# Tuning a minibinder against an Enterococcus helix-turn-helix protein

The target, a helix-turn-helix domain-containing protein from Enterococcus (possibly a single domain of it): MSSSHSFKGLIFETLSYDQDNLVSELSRQKQVYKFLELLLNSASYLNEGIITKKMNPFVRQTIEIIRENAYQKLSVKDIAVSLSIHENYLSRLFKNDMGISIKEYISEIKISIANDLLSSTEYSIQQISDKIGFSTVQSFSKAFKKANGVSPGVYRKRRLGLGIINGE

The starting binder, 81 residues long: SSSSSGSRRRRKRRIVILIRLLIAIVKIIIIKIIKQIDDDDDDDDDDDDNKDRKAKADFLIDRAQMLIRQLQNLEDQVLEQ

Predicted starting complex, target first:
């Protein structure tokens, strides 16, 4: 790749030929579009090194707490209390550094675990919801469908190969 | 079902190809992140800079894996239209 072309520029050039169609399909999943935009447009992740050393210690500790406690009920308030800071202050710090809210990141980690459990175990949807600390199976299913675009049941069938449809 | 099926199938194929390209790009980004925090380098393993790098890498990899899953599910939805 010549010095006049960047990785970001190449991706945009490729996508621009079908961007109306891609934007239409991706707009139904705002979280995917925002993260994709972050990956494709941010020079800090690709051009200056993917990892920066400048991170607020409270934000780092928040990431660690979330990853260590993904199988439990966990709220932004719980994290802020454990760090001895105000919840609103932590929320602003995290969003500014990481580009999504703490609540969104907690949900993503829990849904990632749910994806794995749906594919690798025979736990019921209720059992999975309980294991990852959702208050109700209804709230779990809603969050799962928002993140994956399909219900937990449909997701399981697709990952096990049971729902292949001819003619498309 | 208001337009010609041939035009709709060509549009569908282009969208699927773009989705697969995006998945491949995200996978390459994950590999770069992993290589940049490979502990084969000569740096000390105890300092706060290493902890910051690991935490950021873990966050980015988590987000990237979720993005791949979302793109795979979108591909499935497009193919089932």
């Amino acid at each position: 790749m010549s010095s006049s072309h960047s990785f970001k520029g190449l991706i945009f050039e490729t996508l621009s030929y079908d961007q109306d169609n891609l934007v239409s399909e991706l707009s139904r999943q705002k979280q995917v579009y925002k993260f994709l935009e972050l990956l494709l447009n941010s020079a800090s992740y690709l051009n200056e090194g993917i990892i920066t050393k400048k991170m607020n210690p409270f934000v780092r500790q928040t990431i660690e707490i979330i990853r260590e406690n993904a199988y439990q009920k966990l709220s932004v308030k719980d994290i802020a209390v454990s760090l001895s800071i105000h919840e609103n202050y932590l929320s602003r710090l995290f969003k500014n550094d990481m580009g999504i809210s703490i609540k969104e990141y907690i949900s993503e980690i829990k849904i990632s675990i749910a994806n794995d459990l749906l594919s690798s175990t025979e736990y019921s949807i209720q059992q999975i919801s309980d294991k990852i600390g959702f208050s109700t199976v209804q709230s779990f299913s809603k969050a799962f469908k928002k993140a994956n675009g399909v219900s937990p049941g449909v997701y399981r069938k697709r990952r096990l190969g049971l729902g292949i449809i001819n003619g498309e | 079902s208001s337009s010609s099926s041939g035009s709709r199938r060509r549009r569908k194929r282009r969208i699927v190809i773009l989705i697969r390209l995006l998945i491949a790009i995200v996978k390459i980004i994950i590999i770069k992140i992993i290589k940049q925090i490979d502990d084969d380098d000569d740096d000390d393993d105890d300092d706060d800079d290493n902890k910051d790098r690991k935490a950021k890498a873990d966050f980015l990899i988590d987000r990237a894996q979720m993005l791949i899953r979302q793109l795979q599910n979108l591909e499935d939805q497009v193919l089932e239209q």

The site is mostly helical. It combines hydrophobic target residues such as F35, M55, M98 and I100 with charged ones such as R60, R67, E108 and R158. The binder lays two helices across it, and the second makes most of the contacts.

All structures and effects described here come from computation, not from experiment. Each round mutates the reference, meaning the best design so far, and is judged against it. Mutated positions are always the binder's.

## Round 1

What happens with F to I at position 59 and Q to V at position 70? F59 nestles among target I63, F94, M98, I100 and Y105, while Q70 touches target V32 and hydrogen-bonds to the A147 backbone.

The pair is computed to be strongly unfavorable and is dropped. No reliable binding arrangement emerges. Isoleucine may underfill the ring's pocket, and valine's side chain cannot hydrogen-bond, but the two effects are not separated.

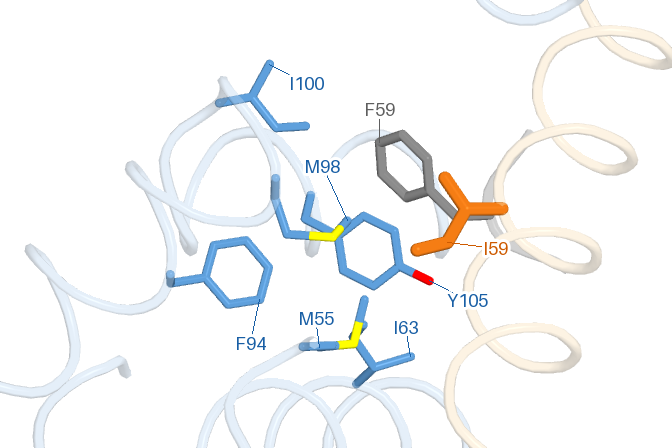
F to I at position 59 near target M98, I100 and Y105, with the old side chain gray, the new one orange and target residues blue. In every panel, a dashed line is a polar contact in that particular model; the text goes by what most predictions agree on, which may be fewer bonds.

## Round 2

How do R to G at position 63 and R to D at position 69 fare? R63 lies against target F35 and I100 and forms a salt bridge with E108. R69 engages target S112, N115 and D116.

Together they are predicted to be highly deleterious, so the starting design stays. G63 only grazes target E108, D69 hydrogen-bonds to target N115, and the binder shifts. Losing both salt bridges while adding a helix-weakening glycine is a plausible cause.

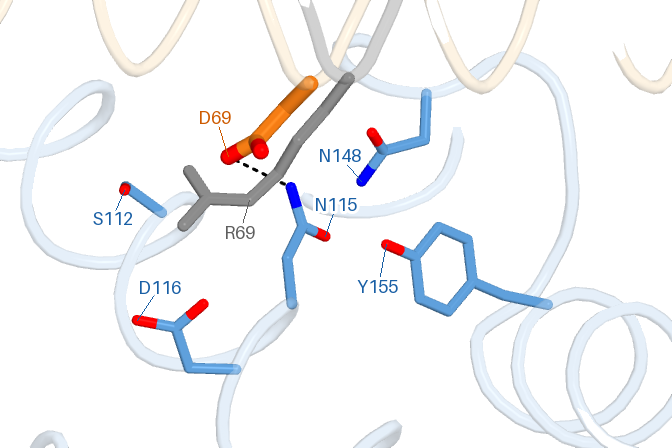
R to D at position 69, beside target S112, N115 and D116.

## Round 3

What does K to Y at position 56 do? This second-helix lysine rests against target I51 and M55.

The mutation is computed to be favorable and enters the reference. Y56 keeps both neighbors and adds target K53 and M98. The binder resettles, bringing its V26 to target L39 and its I33 to target I51. A broad aromatic ring probably suits this methionine-rich patch better than a charged chain.

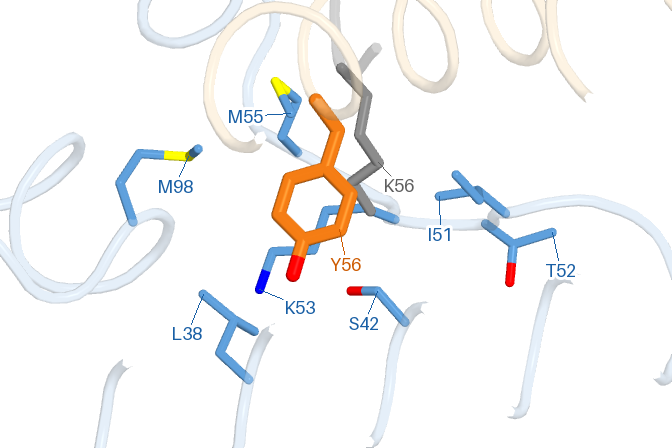
K to Y at position 56, among target I51, K53, M55 and M98.

## Round 4

What follows from A to V at position 57 and R to P at position 69? A57 just brushes target I51, whereas R69 hydrogen-bonds to target S112 and pairs with D116.

This variant is predicted to be deleterious and is set aside. V57 meets target I51 and P69 meets target Y155, but binder N73 loses a hydrogen bond to target N148. Proline lacks a backbone NH and may distort the second helix, though it is not tested alone.

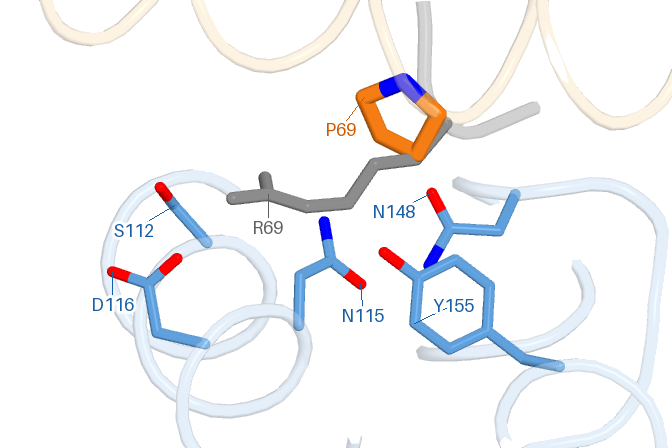
R to P at position 69, with target S112, D116, N148 and Y155.

## Round 5

What about I to V at position 33, Y to F at 56, F to D at 59 and R to A at 63? I33 touches target L46 and I51, Y56 covers the methionine patch, F59 occupies the neighboring pocket, and R63 pairs with target E108.

The set is computed to be very unfavorable and is not kept. The binder cannot be placed with confidence. Putting a charge into the hydrophobic pocket at 59 is a likely contributor, as is removing the salt bridge at 63.

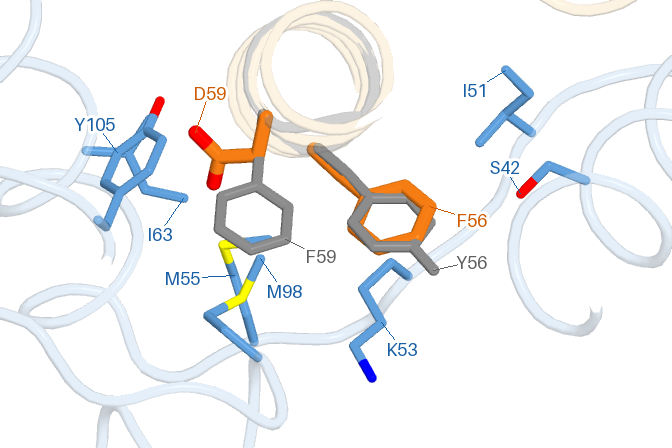
Y to F at position 56 and F to D at 59, overlaid on the reference's pose near target M55, M98 and Y105.

## Round 6

How does the design respond to Y to H at position 56 and L to M at position 71? Y56 contacts target I51, K53, M55 and M98, while L71 has no lasting target partner.

The change is predicted to be deleterious, and tyrosine stays. H56 hydrogen-bonds to target T52 but leaves K53 and M98 as the binder moves. Since M71 also stays clear of the target, position 56 is the likelier cause: new hydrogen bonds seem not to repay the lost packing.

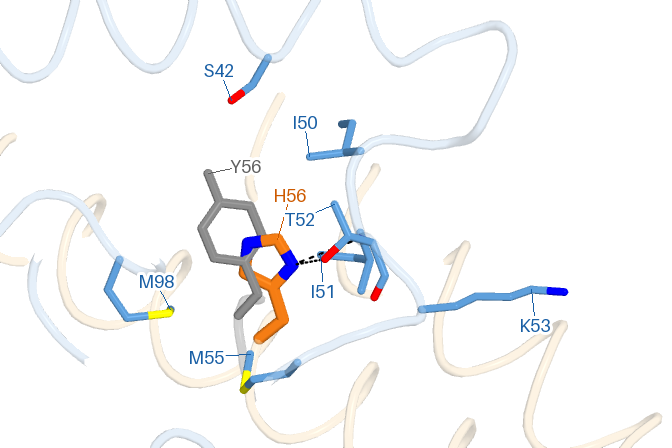
Y to H at position 56, near target T52, K53, M55 and M98.

## Round 7

What is the effect of D to E at position 62 and E to D at position 80? D62 forms a salt bridge with target R67 and a hydrogen bond with Y105. E80 pairs with target R158.

Although both charges are preserved, the swap is computed to be strongly unfavorable and is discarded. The modelled complex is too uncertain to show new contacts. Side-chain length may matter, perhaps most at 62, where one carboxylate serves two partners.

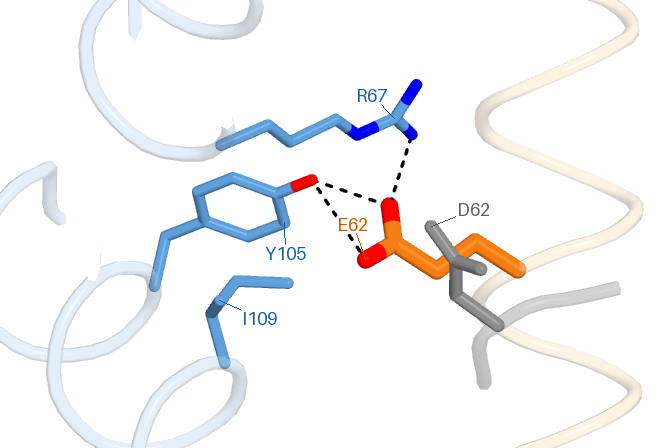
D to E at position 62, with target R67, Y105 and I109.

## Round 8

What comes of K to L at position 32, A to G at 57, R to T at 69 and N to V at 73? K32 and A57 only skim the target. R69 engages target S112, N115 and D116, and N73 hydrogen-bonds to target N148 and touches Y155.

The combination is predicted to be beneficial, and all four mutations carry forward. L32 and G57 remain marginal contacts. T69 hydrogen-bonds to target N115 and leans on Y155, while V73 sits against target V150 and Y155. Compact side chains may fit this surface well, although no single mutation can claim the gain.

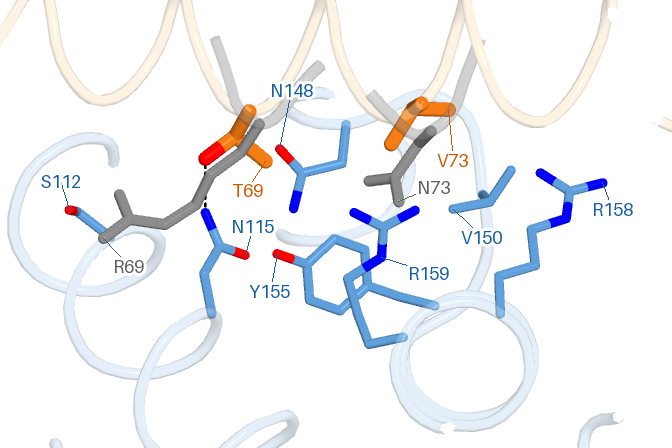
R to T at position 69 and N to V at 73, near target N115, N148, V150 and Y155.

## Round 9

What does T to I at position 69 change? The threonine touches target Y155 and hydrogen-bonds to N115.

Isoleucine is predicted to be roughly neutral, so T69 remains. I69 rests on target S112 and N115 without the hydrogen bond, which suggests that this bond is dispensable.

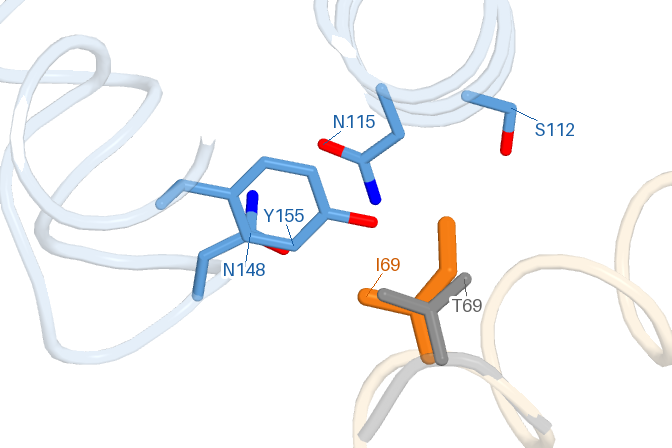
T to I at position 69, beside target S112, N115 and Y155.

## Round 10

How do D to L at position 58 and E to R at position 80 play out? Each acid forms a salt bridge, D58 with target R67 and E80 with target R158.

The pair is computed to be favorable and gives the new reference. L58 lies along target R67, and R80 touches target R158 despite their like charges. The binder shifts, setting its first-helix L22, I25 and V26 against target F35. That packing, or leucine's preference for helices, may outweigh the lost salt bridges. The contacts offer no clear reason for R80 to help.

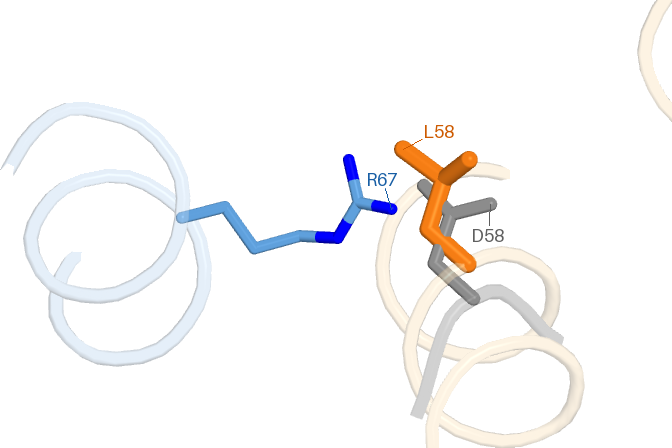
D to L at position 58, next to target R67.

## Round 11

What happens with Q to E at position 81? This terminal residue has no regular contact with the target.

The result is predicted to be about neutral, and the reference stands. E81 finds no partner either, which probably explains why the added charge matters little.

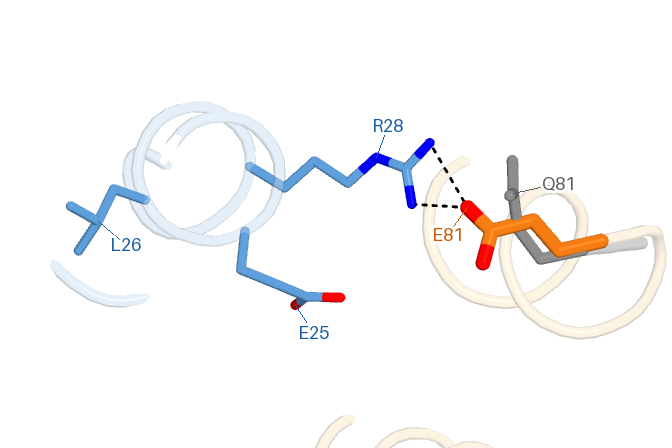
Q to E at position 81, with target E25, L26 and R28.

## Round 12

Where do A to L at position 24 and Q to R at position 70 lead? A24 is off the interface, and Q70 now hydrogen-bonds to target K34 and the A147 backbone.

Their net effect is computed to be nearly neutral, and neither is adopted. L24 stays uninvolved, while R70 hydrogen-bonds to target Q29 and touches N148. The binder's first helix trades target F35 for L39, A43 and I51, so gains and losses may cancel.

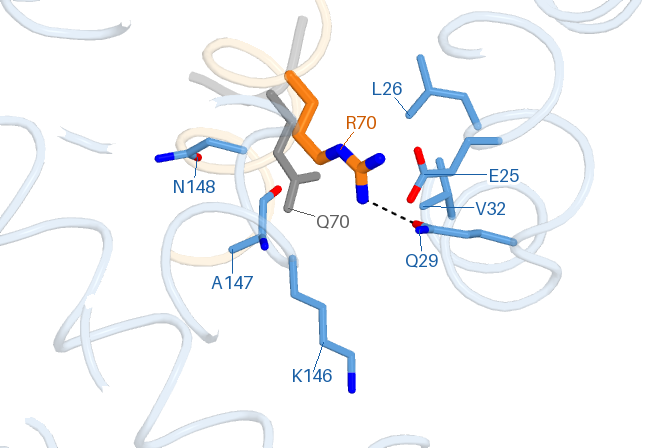
Q to R at position 70, near target Q29, A147 and N148.

## Round 13

What results from R to K at position 20, L to F at 32, R to K at 63 and R to Q at 80? R20 grazes target N166, L32 touches target L46, R63 spans target I100 and E108, and R80 adjoins target R158.

The set is computed to be unfavorable and is left behind. K63 keeps the salt bridge to target E108 but loses I100, and the other new residues make little or no contact. Binder I25 and V26 also leave target F35. Reduced packing is a likely cause, without pointing to one mutation.

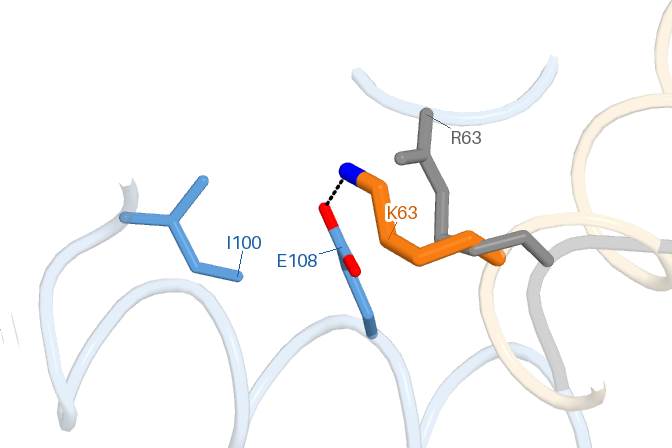
R to K at position 63, with target I100 and E108.

## Round 14

How does V to L at position 26 compare? This first-helix valine sits against target F35 and L38.

Leucine is predicted to be essentially neutral, and valine is retained. L26 has the same partners, so the spot appears to accept either aliphatic side chain.

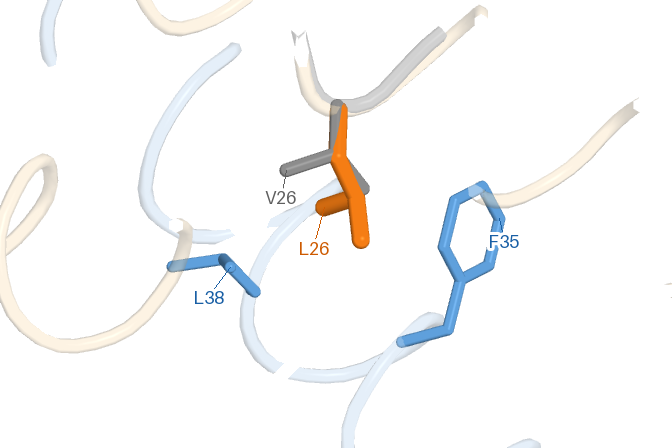
V to L at position 26, beside target F35 and L38.

## Round 15

What of R to N at position 20, I to M at 33, D to N at 62 and R to K at 80? R20 skims target N166, I33 touches target Y45, D62 engages target R67, Y105 and I109, and R80 lies by target R158.

This variant is predicted to be severely deleterious and is rejected. N20 and K80 have no stable partners, and M33 reaches target Y45 and L46. N62 hydrogen-bonds to target S112 but gives up R67 and Y105. Losing that carboxylate is the leading suspect, in line with round 7, though position 62 never changes alone.

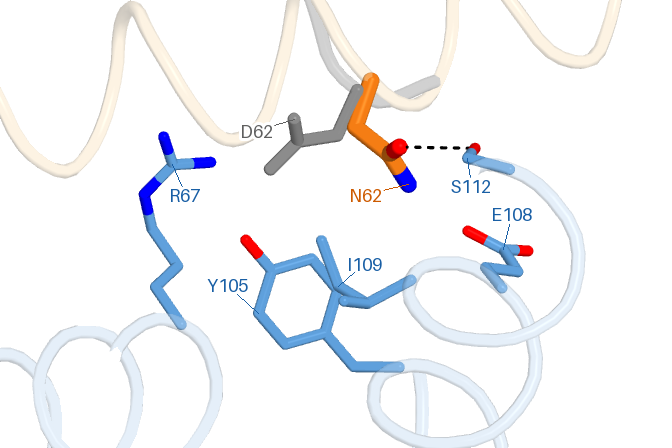
D to N at position 62, among target R67, Y105, I109 and S112.

## Round 16

What does D to E at position 48 bring? This second-helix aspartate makes no consistent target contact.

The mutation is computed to be about neutral and is not carried forward. E48 does reach target R60 to form a salt bridge, but the cost of shedding water and ordering the side chains may offset it.

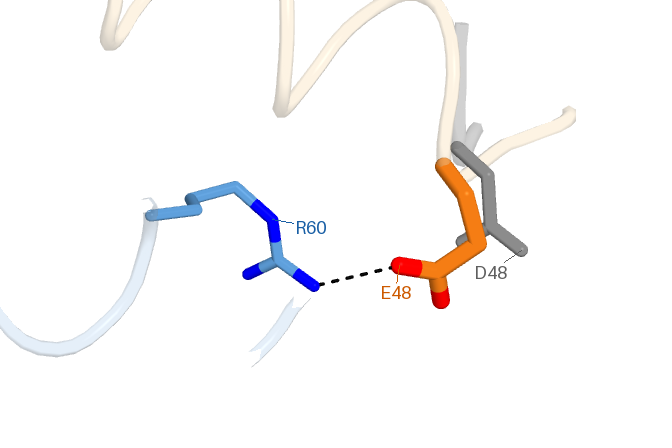
D to E at position 48, next to target R60.

## What does this target want from a binder?

The best design comes from round 10 and is predicted to be far more favorable than the start, with a confidently modelled interface. It carries L32, Y56, G57, L58, T69, V73 and R80.

Its sequence: SSSSSGSRRRRKRRIVILIRLLIAIVKIIIILIIKQIDDDDDDDDDDDDNKDRKAYGLFLIDRAQMLITQLQVLEDQVLRQ

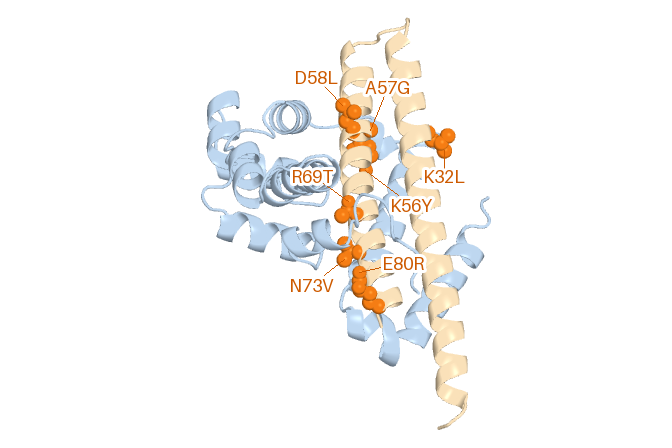
The final complex, with the target pale blue, the binder pale orange and side chains that differ from the start as orange spheres.

The predictions favor an aromatic center on the binder's second helix. Y56, the only gain traced to a single mutation, ends up against target Y45, M55 and M98, while F59 meets target M98, I100 and Y105. Nearby, they favor aspartate at 62 for target R67 and Y105, and arginine at 63 for target E108 and I100. Every variant altering 59, 62 or 63 is computed to be unfavorable, though each carries other mutations too.

Around this center, the predictions favor modest, largely nonpolar side chains: leucine at 58, threonine or isoleucine at 69, valine at 73, and aliphatic residues at 22, 25 and 26 facing target F35. Positions 24, 48 and 81 appear tolerant.

They argue against a smaller or charged residue at 59, histidine at 56, altered length or charge at 62, replacing arginine at 63, and proline at 69. An extra salt bridge at the edge brings no predicted gain by itself, so the packed center and its charge pairs come first.